A binder for this site on the bacterial AtuA-like ferredoxin-fold domain-containing protein faces a mixed chemical problem. The surface is mostly β-strand, with aromatic and aliphatic side chains lying among asparagines and positively charged residues. Covering the nonpolar patches therefore also means accommodating polar groups that would otherwise interact with water.

Target sequence: MEKIYLREIAHGRSGDKGNISNICVYARDERDYEFIKEFLTVEKVKQHFKDMVKGDITRYEVESLKGFNFVLKDALGGGATTSLRLDSLGKSMGSAMMRIEIDKEDYMNYRKGIKNEK

Starting minibinder, 69 residues: SPNMTPQEREIEALKLELWLAKGQKKMNGTLLTDKNLGKEERKYHEDMVANAIVEIGELEAELAAAKAQ

In silico complex, binder last:
Amino acid sequence: MEKIYLREIAHGRSGDKGNISNICVYARDERDYEFIKEFLTVEKVKQHFKDMVKGDITRYEVESLKGFNFVLKDALGGGATTSLRLDSLGKSMGSAMMRIEIDKEDYMNYRKGIKNEK
Amino acid sequence: SPNMTPQEREIEALKLELWLAKGQKKMNGTLLTDKNLGKEERKYHEDMVANAIVEIGELEAELAAAKAQ
Repeated sequence: MEKIYLREIAHGRSGDKGNISNICVYARDERDYEFIKEFLTVEKVKQHFKDMVKGDITRYEVESLKGFNFVLKDALGGGATTSLRLDSLGKSMGSAMMRIEIDKEDYMNYRKGIKNEK
Repeated sequence: SPNMTPQEREIEALKLELWLAKGQKKMNGTLLTDKNLGKEERKYHEDMVANAIVEIGELEAELAAAKAQ
């Protein structure tokens, strides 16, 4: 089964404060917003991070920016580092999220579907 | 792009980082308009807006420096 990474259709950037990570995800192409909305659920993100996120995950949908705001509580072993540096674990969380794998056939079928509806 | 100089690649990367940081400010700021947001959640998103403002300033300075070299 061929896969693509989330980074191929989205940008992601994270920041953190203490043991909470804030990851903002943006569709590279606005047409993919609905695909990402259906694919990138809280459950998918929780499964991806497993034990690295022990607290609640909340997703806010920001349609005006074709993006999503995720808040991940008790992330990365409860803030194993408290660094505020731009290259801290918080930035690593955004990069880690961008490596979530998508079934390429599912994405291609989505793109076919929106082309046919128009 | 394969035809970009190292300076041009740095400038484009900084522009992308700046665009993303401005998006973080807006995404967190939009949540503050929700009257039902809890007190702790509101404080958290206020802090994320403040952090984004600092990062934007730093990225703007880096971008200006990259353009001036």

All structures here are computed, and every gain, loss or unchanged result is likewise an estimate, with nothing measured.

The starting binder meets the target with two helices. On helix 1, Leu16, Trp19 and Leu20 cover the area around the target's His11 and Tyr26, while Met27 and Leu31 extend the nonpolar contact toward its Val62 and Tyr60. The binder's Gln24 and Asn28 supply hydrogen bonds. On helix 2, Tyr44, Asp47 and Met48 lie across the region of the target's Lys17, Ile20 and Asn22. The binder's Glu17 and Glu55, one from each helix, form salt bridges with the target's Arg13. Each trial changes the binder and is compared with the baseline, the best design up to that point.

Trial 1 makes the change E17I in helix 1, and predicted binding is far weaker. The original glutamate pairs with the target's Arg13, whereas isoleucine is uncharged and branches close to the backbone. Losing the charge is a plausible cause, but the variant cannot be placed reliably on the target, so its contacts are unknown. The starting design remains the baseline.

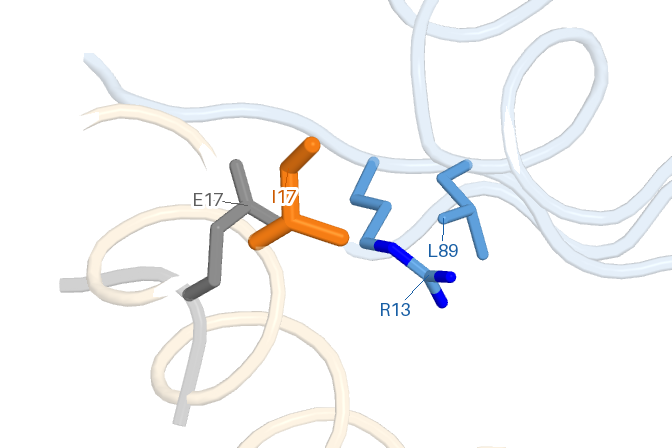
E17I is shown with the target's Arg13 and Leu89, with the old side chain in gray, the new one in orange and target residues in blue. Throughout, dashed lines are the polar contacts of just the one model drawn; the description keeps to bonds found in a majority of the models.

Trial 2 combines G23N and Q24V, for a large predicted loss. In the baseline, the binder's Gly23 grazes the target's Tyr26 and Leu65. Its helix 1 neighbour Gln24 hydrogen-bonds to the side chain and backbone of the target's Arg13. The variant has no dependable bound structure. Asparagine may crowd the interface, and valine cannot make the side-chain hydrogen bonds, so either change could be responsible.

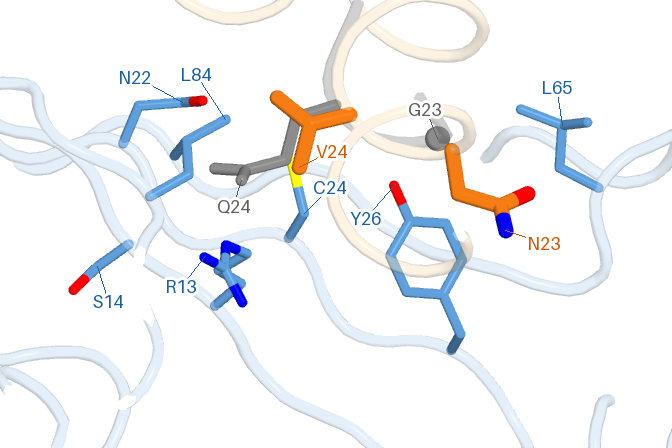
G23N and Q24V appear among the target's Arg13, Asn22, Cys24, Tyr26 and Leu65.

Trial 3, with E17S and L31E, scores below the baseline. Serine removes a negative charge beside the target's Arg13. Further along helix 1, glutamate introduces one where leucine rests against the target's Tyr60 and Asn69. Both could be costly, but the variant's placement is uncertain and their effects cannot be separated.

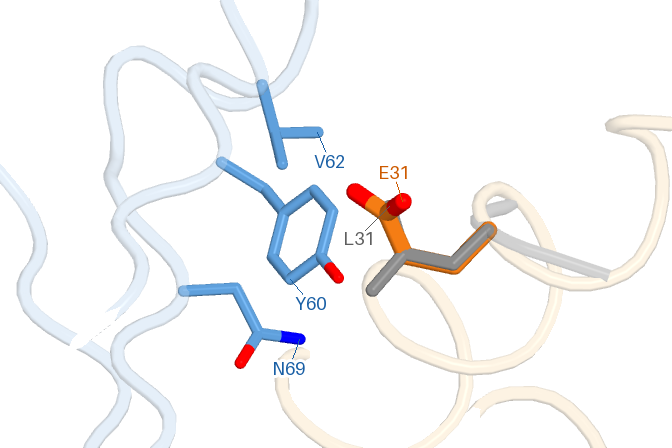
L31E, with the variant overlaid on the earlier design's pose, is drawn beside the target's Tyr60, Val62 and Asn69.

In trial 4, H45M leaves predicted binding essentially unchanged. This helix 2 histidine only brushes the target's Tyr60 and Val71, and methionine makes similarly faint contact with its Asn22, Asn69 and Val71. Neither side chain appears to contribute much in this setting. The binder's Glu41 gains a salt bridge to the target's Lys73 without a net benefit, and the change is not kept.

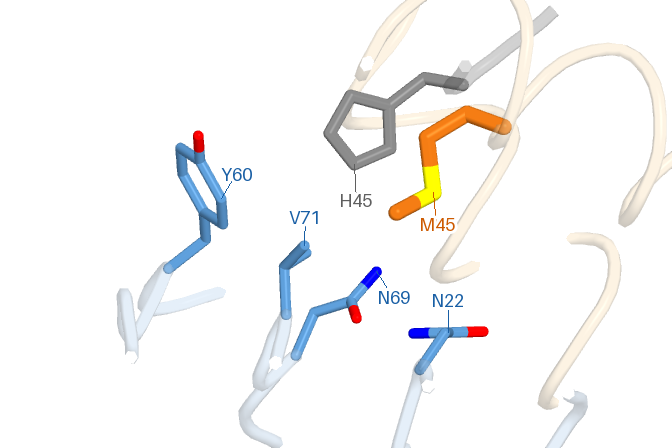
H45M is shown with the target's Asn22, Tyr60, Asn69 and Val71.

Trial 5 pairs E17D with L31V, and predicted binding is stronger. Both changes shorten a helix 1 side chain while preserving its character. Aspartate stays negative, although here it hardly reaches the target's Arg13. Valine keeps the contact with the target's Tyr60 and gives up that with Asn69. Elsewhere, the binder's Glu41 pairs with the target's Lys73, and the binder's Lys43 no longer sits near the like charge of the target's Lys17. Those shifts also accompany the neutral H45M, so the contacts do not readily explain the gain. Both changes enter the baseline, with neither credited alone.

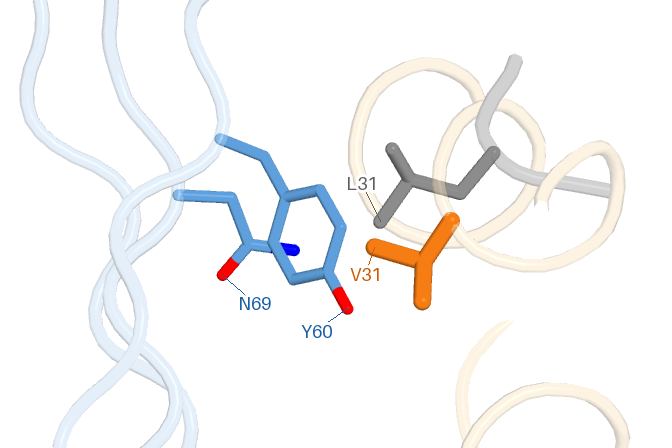
L31V is seen next to the target's Tyr60 and Asn69.

Trial 6 introduces G23V and H45N, which together are predicted to diminish binding greatly. Both original residues touch the target only lightly, the glycine at Tyr26 and Leu65 and the histidine at Asn69 and Val71. No trustworthy complex emerges for the variant. Together with trial 2, this suggests that binder position 23 has little room for a side chain, although neither trial changes it alone.

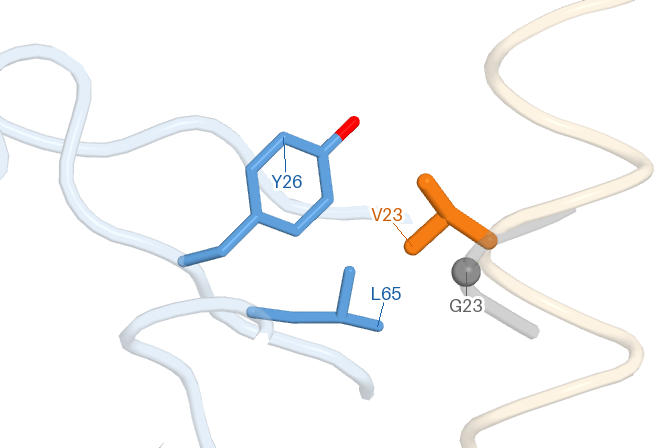
G23V is drawn with the target's Tyr26 and Leu65.

With K26H, trial 7 scores about level with the baseline. Lysine and histidine at this helix 1 position both lean against the target's Leu65. The ring apparently serves as well as the hydrocarbon part of lysine, suggesting that a full positive charge is unnecessary. The baseline keeps lysine.

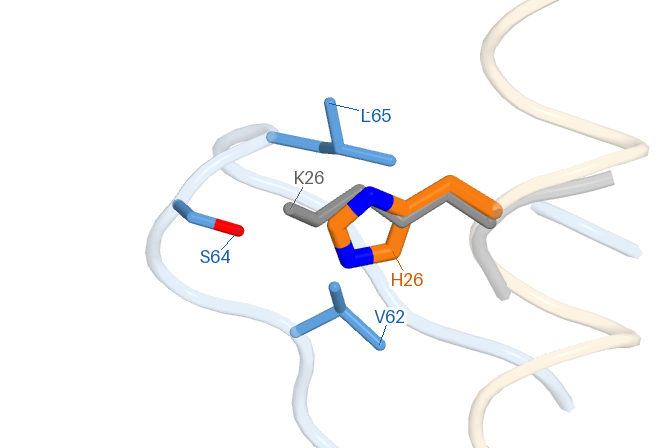
K26H appears beside the target's Val62, Ser64 and Leu65.

Trial 8 tests M27F, and predicted binding is sharply reduced. From helix 1, methionine nestles among the target's Cys24, Tyr26, Val62, Leu65, Gly67, Phe68 and Asn69. With phenylalanine, the binder has no reliable placement. Both residues are hydrophobic, so the likely difficulty is shape: a flexible, unbranched chain can follow a recess that a broad, rigid ring cannot.

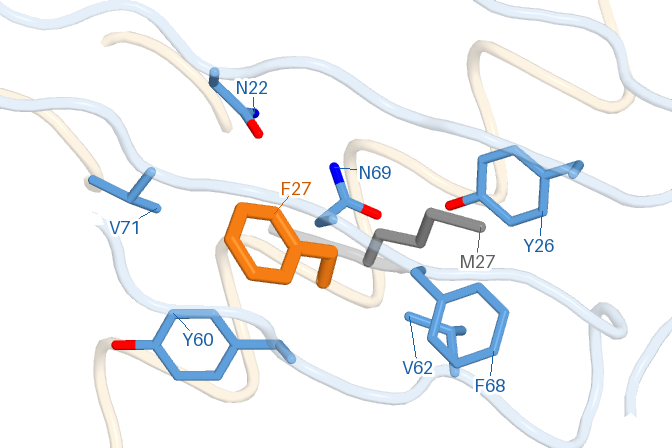
M27F is shown amid the target's Tyr26, Tyr60, Val62, Phe68 and Asn69.

Trial 9 makes the change E55D in helix 2 and yields a predicted gain. Aspartate retains glutamate's salt bridge to the target's Arg13. The binder also gains hydrogen bonds from Gln24 to that arginine's backbone and from Asn28 to the target's Asn69, while its Tyr44 and Met48 lose contact with the target's Gly15. The shorter acid may hold the same charge pair with less flexibility to give up, or let the helices settle differently. E55D is carried forward.

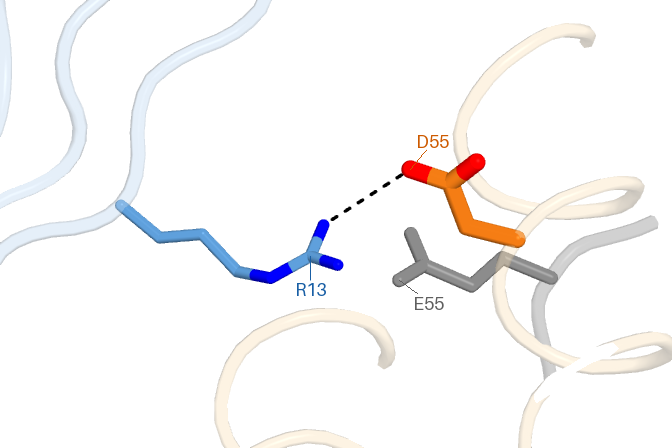
E55D is drawn with the target's Arg13.

In trial 10, A21L scores far below the baseline. Alanine on helix 1 just reaches the target's Arg13, and leucine presses against it more fully. However, the binder's Asp55 loses its salt bridge to that arginine, and Gln24 loses its hydrogen bond to the arginine's backbone. The added bulk seems to disrupt a polar arrangement worth more than the new packing, and alanine stays.

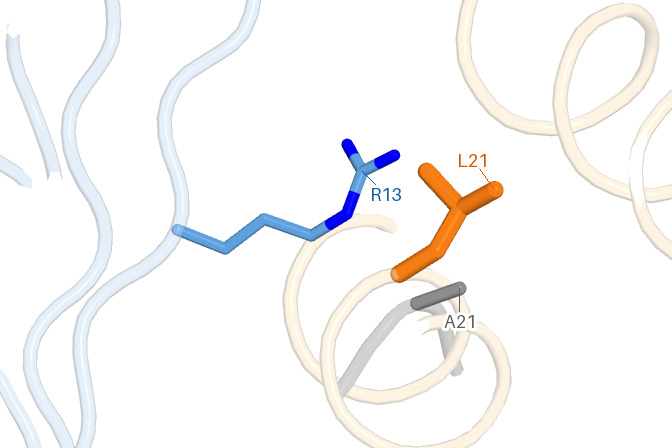
A21L is seen beside the target's Arg13.

Trial 11 introduces Y44I, and predicted binding is greatly improved. Tyrosine on helix 2 lies against the target's Ile20, Asn22 and Val71 and hydrogen-bonds to the backbone of Asn22. Isoleucine keeps only the aliphatic partners, Ile20 and Val71. The binder's Gln24 now bonds to the target's Asn22 in place of the Arg13 backbone. The binder's Trp19 and Ala21 also settle against the target's His11 and Arg13, respectively, while its Lys26 leaves the target's Leu65. A compact hydrophobic residue probably fits this patch better and lets helix 1 adjust. Y44I joins the baseline.

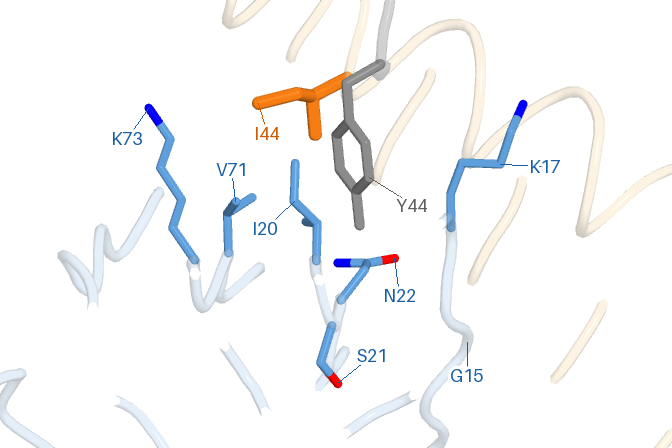
Y44I is shown with the target's Gly15, Lys17, Ile20, Asn22, Val71 and Lys73.

Predicted binding is about the same after W19Q in trial 12. Tryptophan on helix 1 rests on the target's His11, whereas glutamine finds no lasting partner. The aromatic contact therefore appears dispensable despite the size of the ring, but the change offers no advantage and is not retained.

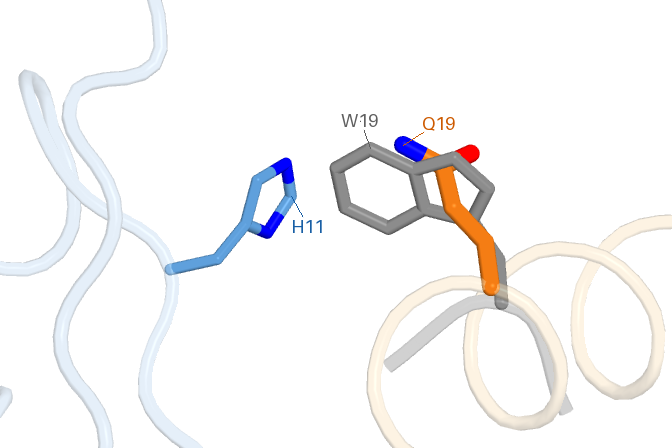
W19Q appears next to the target's His11.

Trial 13, M48H, brings a predicted loss. Methionine on helix 2 lies along the target's Lys17 and Asn22, while histidine keeps only the Asn22 contact. The salt bridge between the binder's Glu41 and the target's Lys73 also disappears. A shorter, more polar ring may be less able to cover the hydrocarbon stretch of a lysine side chain.

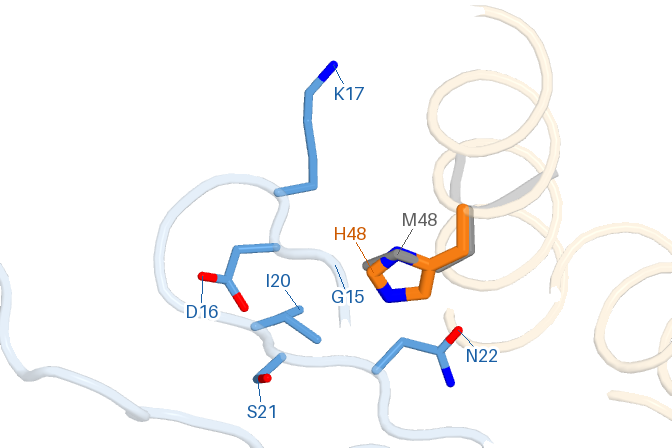
M48H is drawn among the target's Gly15, Asp16, Lys17, Ile20 and Asn22.

Trial 14 combines Q24M and E40F, with no appreciable predicted gain or loss. At binder position 24, methionine trades hydrogen bonds to the target's Arg13 and Asn22 for packing against those residues and Ser14, and it still touches the target's Cys24. On helix 2, phenylalanine replaces a salt bridge to the target's Lys73 with a nonpolar contact. Packing may compensate at each position, or the changes may offset one another. Neither is kept.

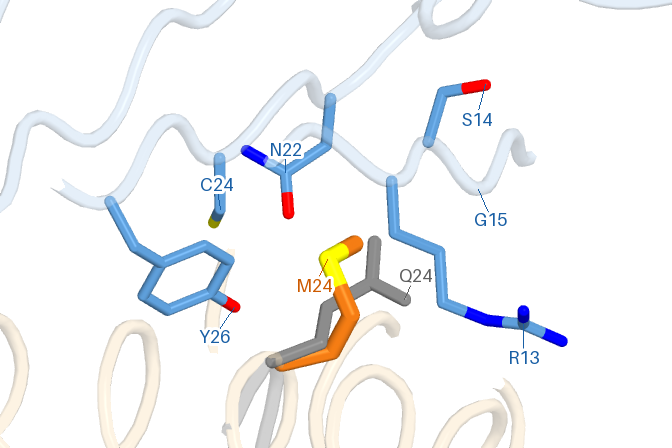
Q24M is shown with the target's Arg13, Ser14, Asn22, Cys24 and Tyr26.

In trial 15, N28Q is predicted to diminish binding. Asparagine on helix 1 hydrogen-bonds to the target's Asn22 and Asn69. Glutamine keeps the bond to Asn22 but not to Asn69, and the binder's Gln24 switches from the target's Asn22 to its Arg13 backbone. The extra methylene probably carries the amide out of register with its partners.

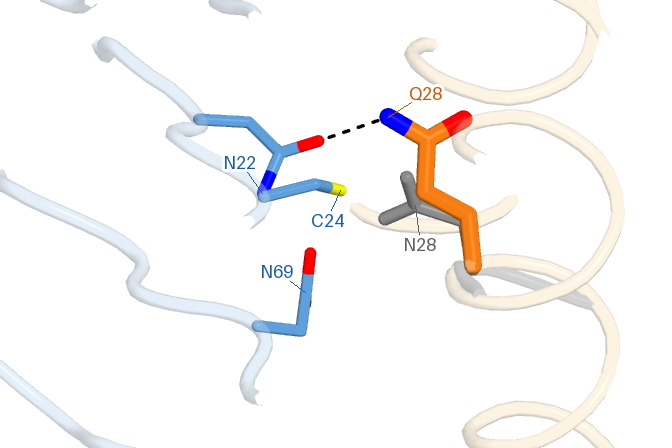
N28Q is seen with the target's Asn22, Cys24 and Asn69.

Trial 16 tries N28L at the same position and scores on a par with the baseline. Leucine gives up asparagine's hydrogen bonds and instead sits against the target's Cys24 and Asn69. Leucine and asparagine branch at the same carbon, whereas glutamine extends further, so length and shape may matter more here than polarity. Asparagine remains in the baseline.

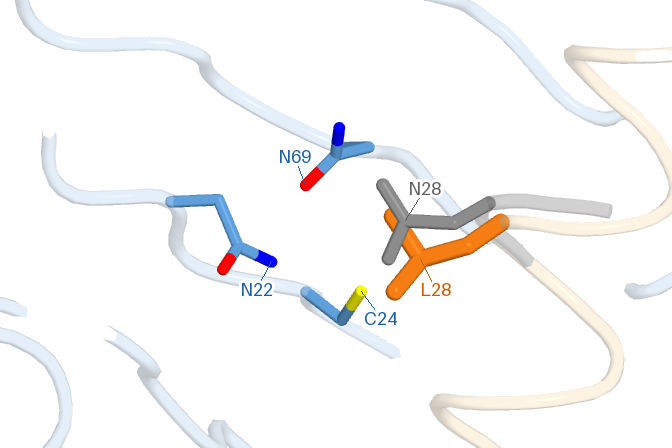
N28L is drawn beside the target's Asn22, Cys24 and Asn69.

Trial 17 makes the change Q24M alone, and predicted binding is effectively unchanged. Methionine again replaces side-chain hydrogen bonds with packing across the target's Arg13, Ser14, Asn22 and Cys24, and the bond from the binder's backbone to the target's Tyr26 persists. A long, flexible residue thus seems able to serve here with either chemistry. The result also implies that E40F has little effect in trial 14. The baseline keeps glutamine.

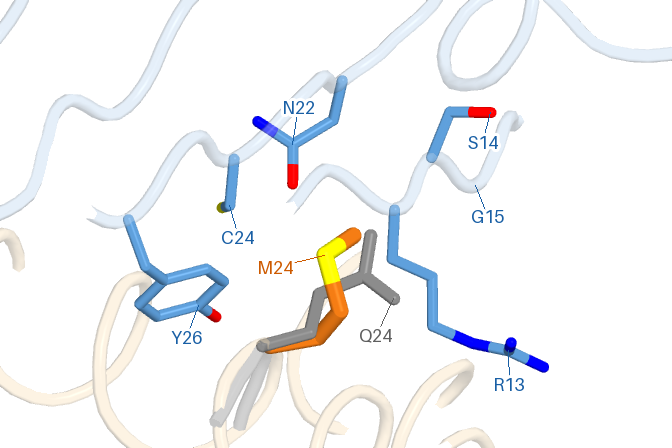
Q24M appears among the target's Arg13, Ser14, Gly15, Asn22, Cys24 and Tyr26.

In trial 18, V31M scores about the same as the baseline. Both side chains contact the target's Tyr60 from helix 1, and the longer methionine finds no further partner. Other contacts shift without net effect: the binder's Lys26 regains the target's Leu65, for example, while its Thr30 leaves the target's Val62. Valine is retained.

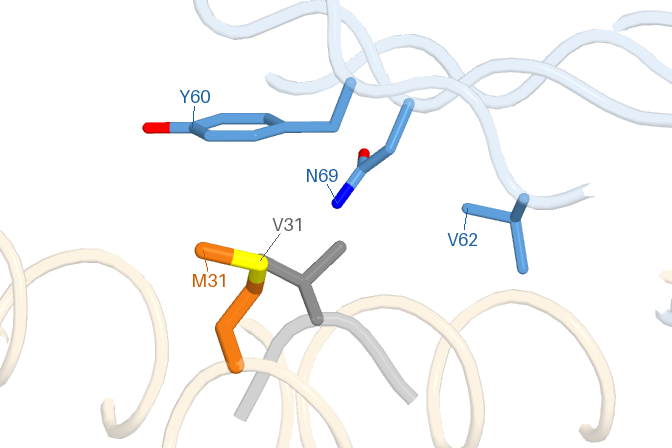
V31M is shown with the target's Tyr60, Val62 and Asn69.

The best design in the series is that of trial 11, which carries E17D, L31V, Y44I and E55D. Its predicted binding is far stronger than that of the starting design, and its interface is modelled with confidence.

Final sequence: SPNMTPQEREIEALKLDLWLAKGQKKMNGTVLTDKNLGKEERKIHEDMVANAIVDIGELEAELAAAKAQ

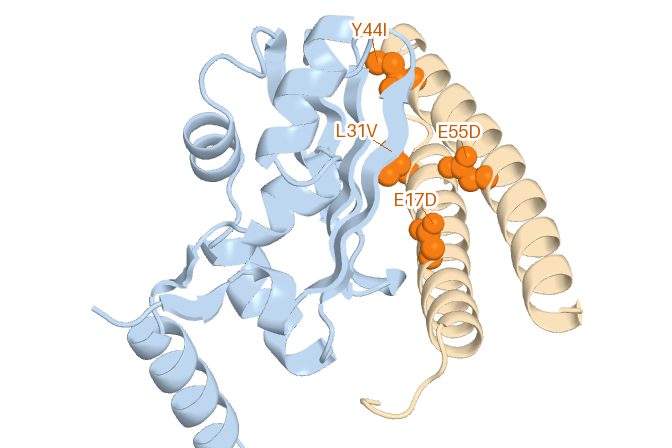
The whole final complex is shown with the target in pale blue, the binder in pale orange and the side chains that differ from the start as orange spheres.

The predictions favor a binder that surrounds the target's Arg13 with acidic groups and leaves it room. Aspartates at binder positions 17 and 55 both form salt bridges with it in the final model, and a small alanine sits alongside at 21. Both variants lacking the acid at 17 score lower, as does leucine at 21.

The favored nonpolar contacts depend on fit more than size. The binder's Met27 occupies the recess by the target's Tyr26, Val62 and Leu65, its Ile44 covers the target's Ile20 and Val71, and its Met48 follows the target's Lys17. The ring tested at each of these positions scores below the nonaromatic residue. Glycine is the prudent choice at binder position 23, where the backbone hydrogen-bonds to the target's Tyr26, although the evidence comes only from paired changes. Position 31 accepts valine or methionine against the target's Tyr60, with more tentative evidence against an acid.

Near the target's Asn22, the predictions allow either polar or nonpolar side chains of suitable reach: glutamine or methionine at binder position 24, and asparagine or leucine, but not glutamine, at 28. Binder positions 19, 26, 40 and 45 each appear to tolerate at least one substitution. What the predictions chiefly argue against is added bulk at binder positions 21, 23, 27 and 44, and the loss of negative charge beside the target's Arg13.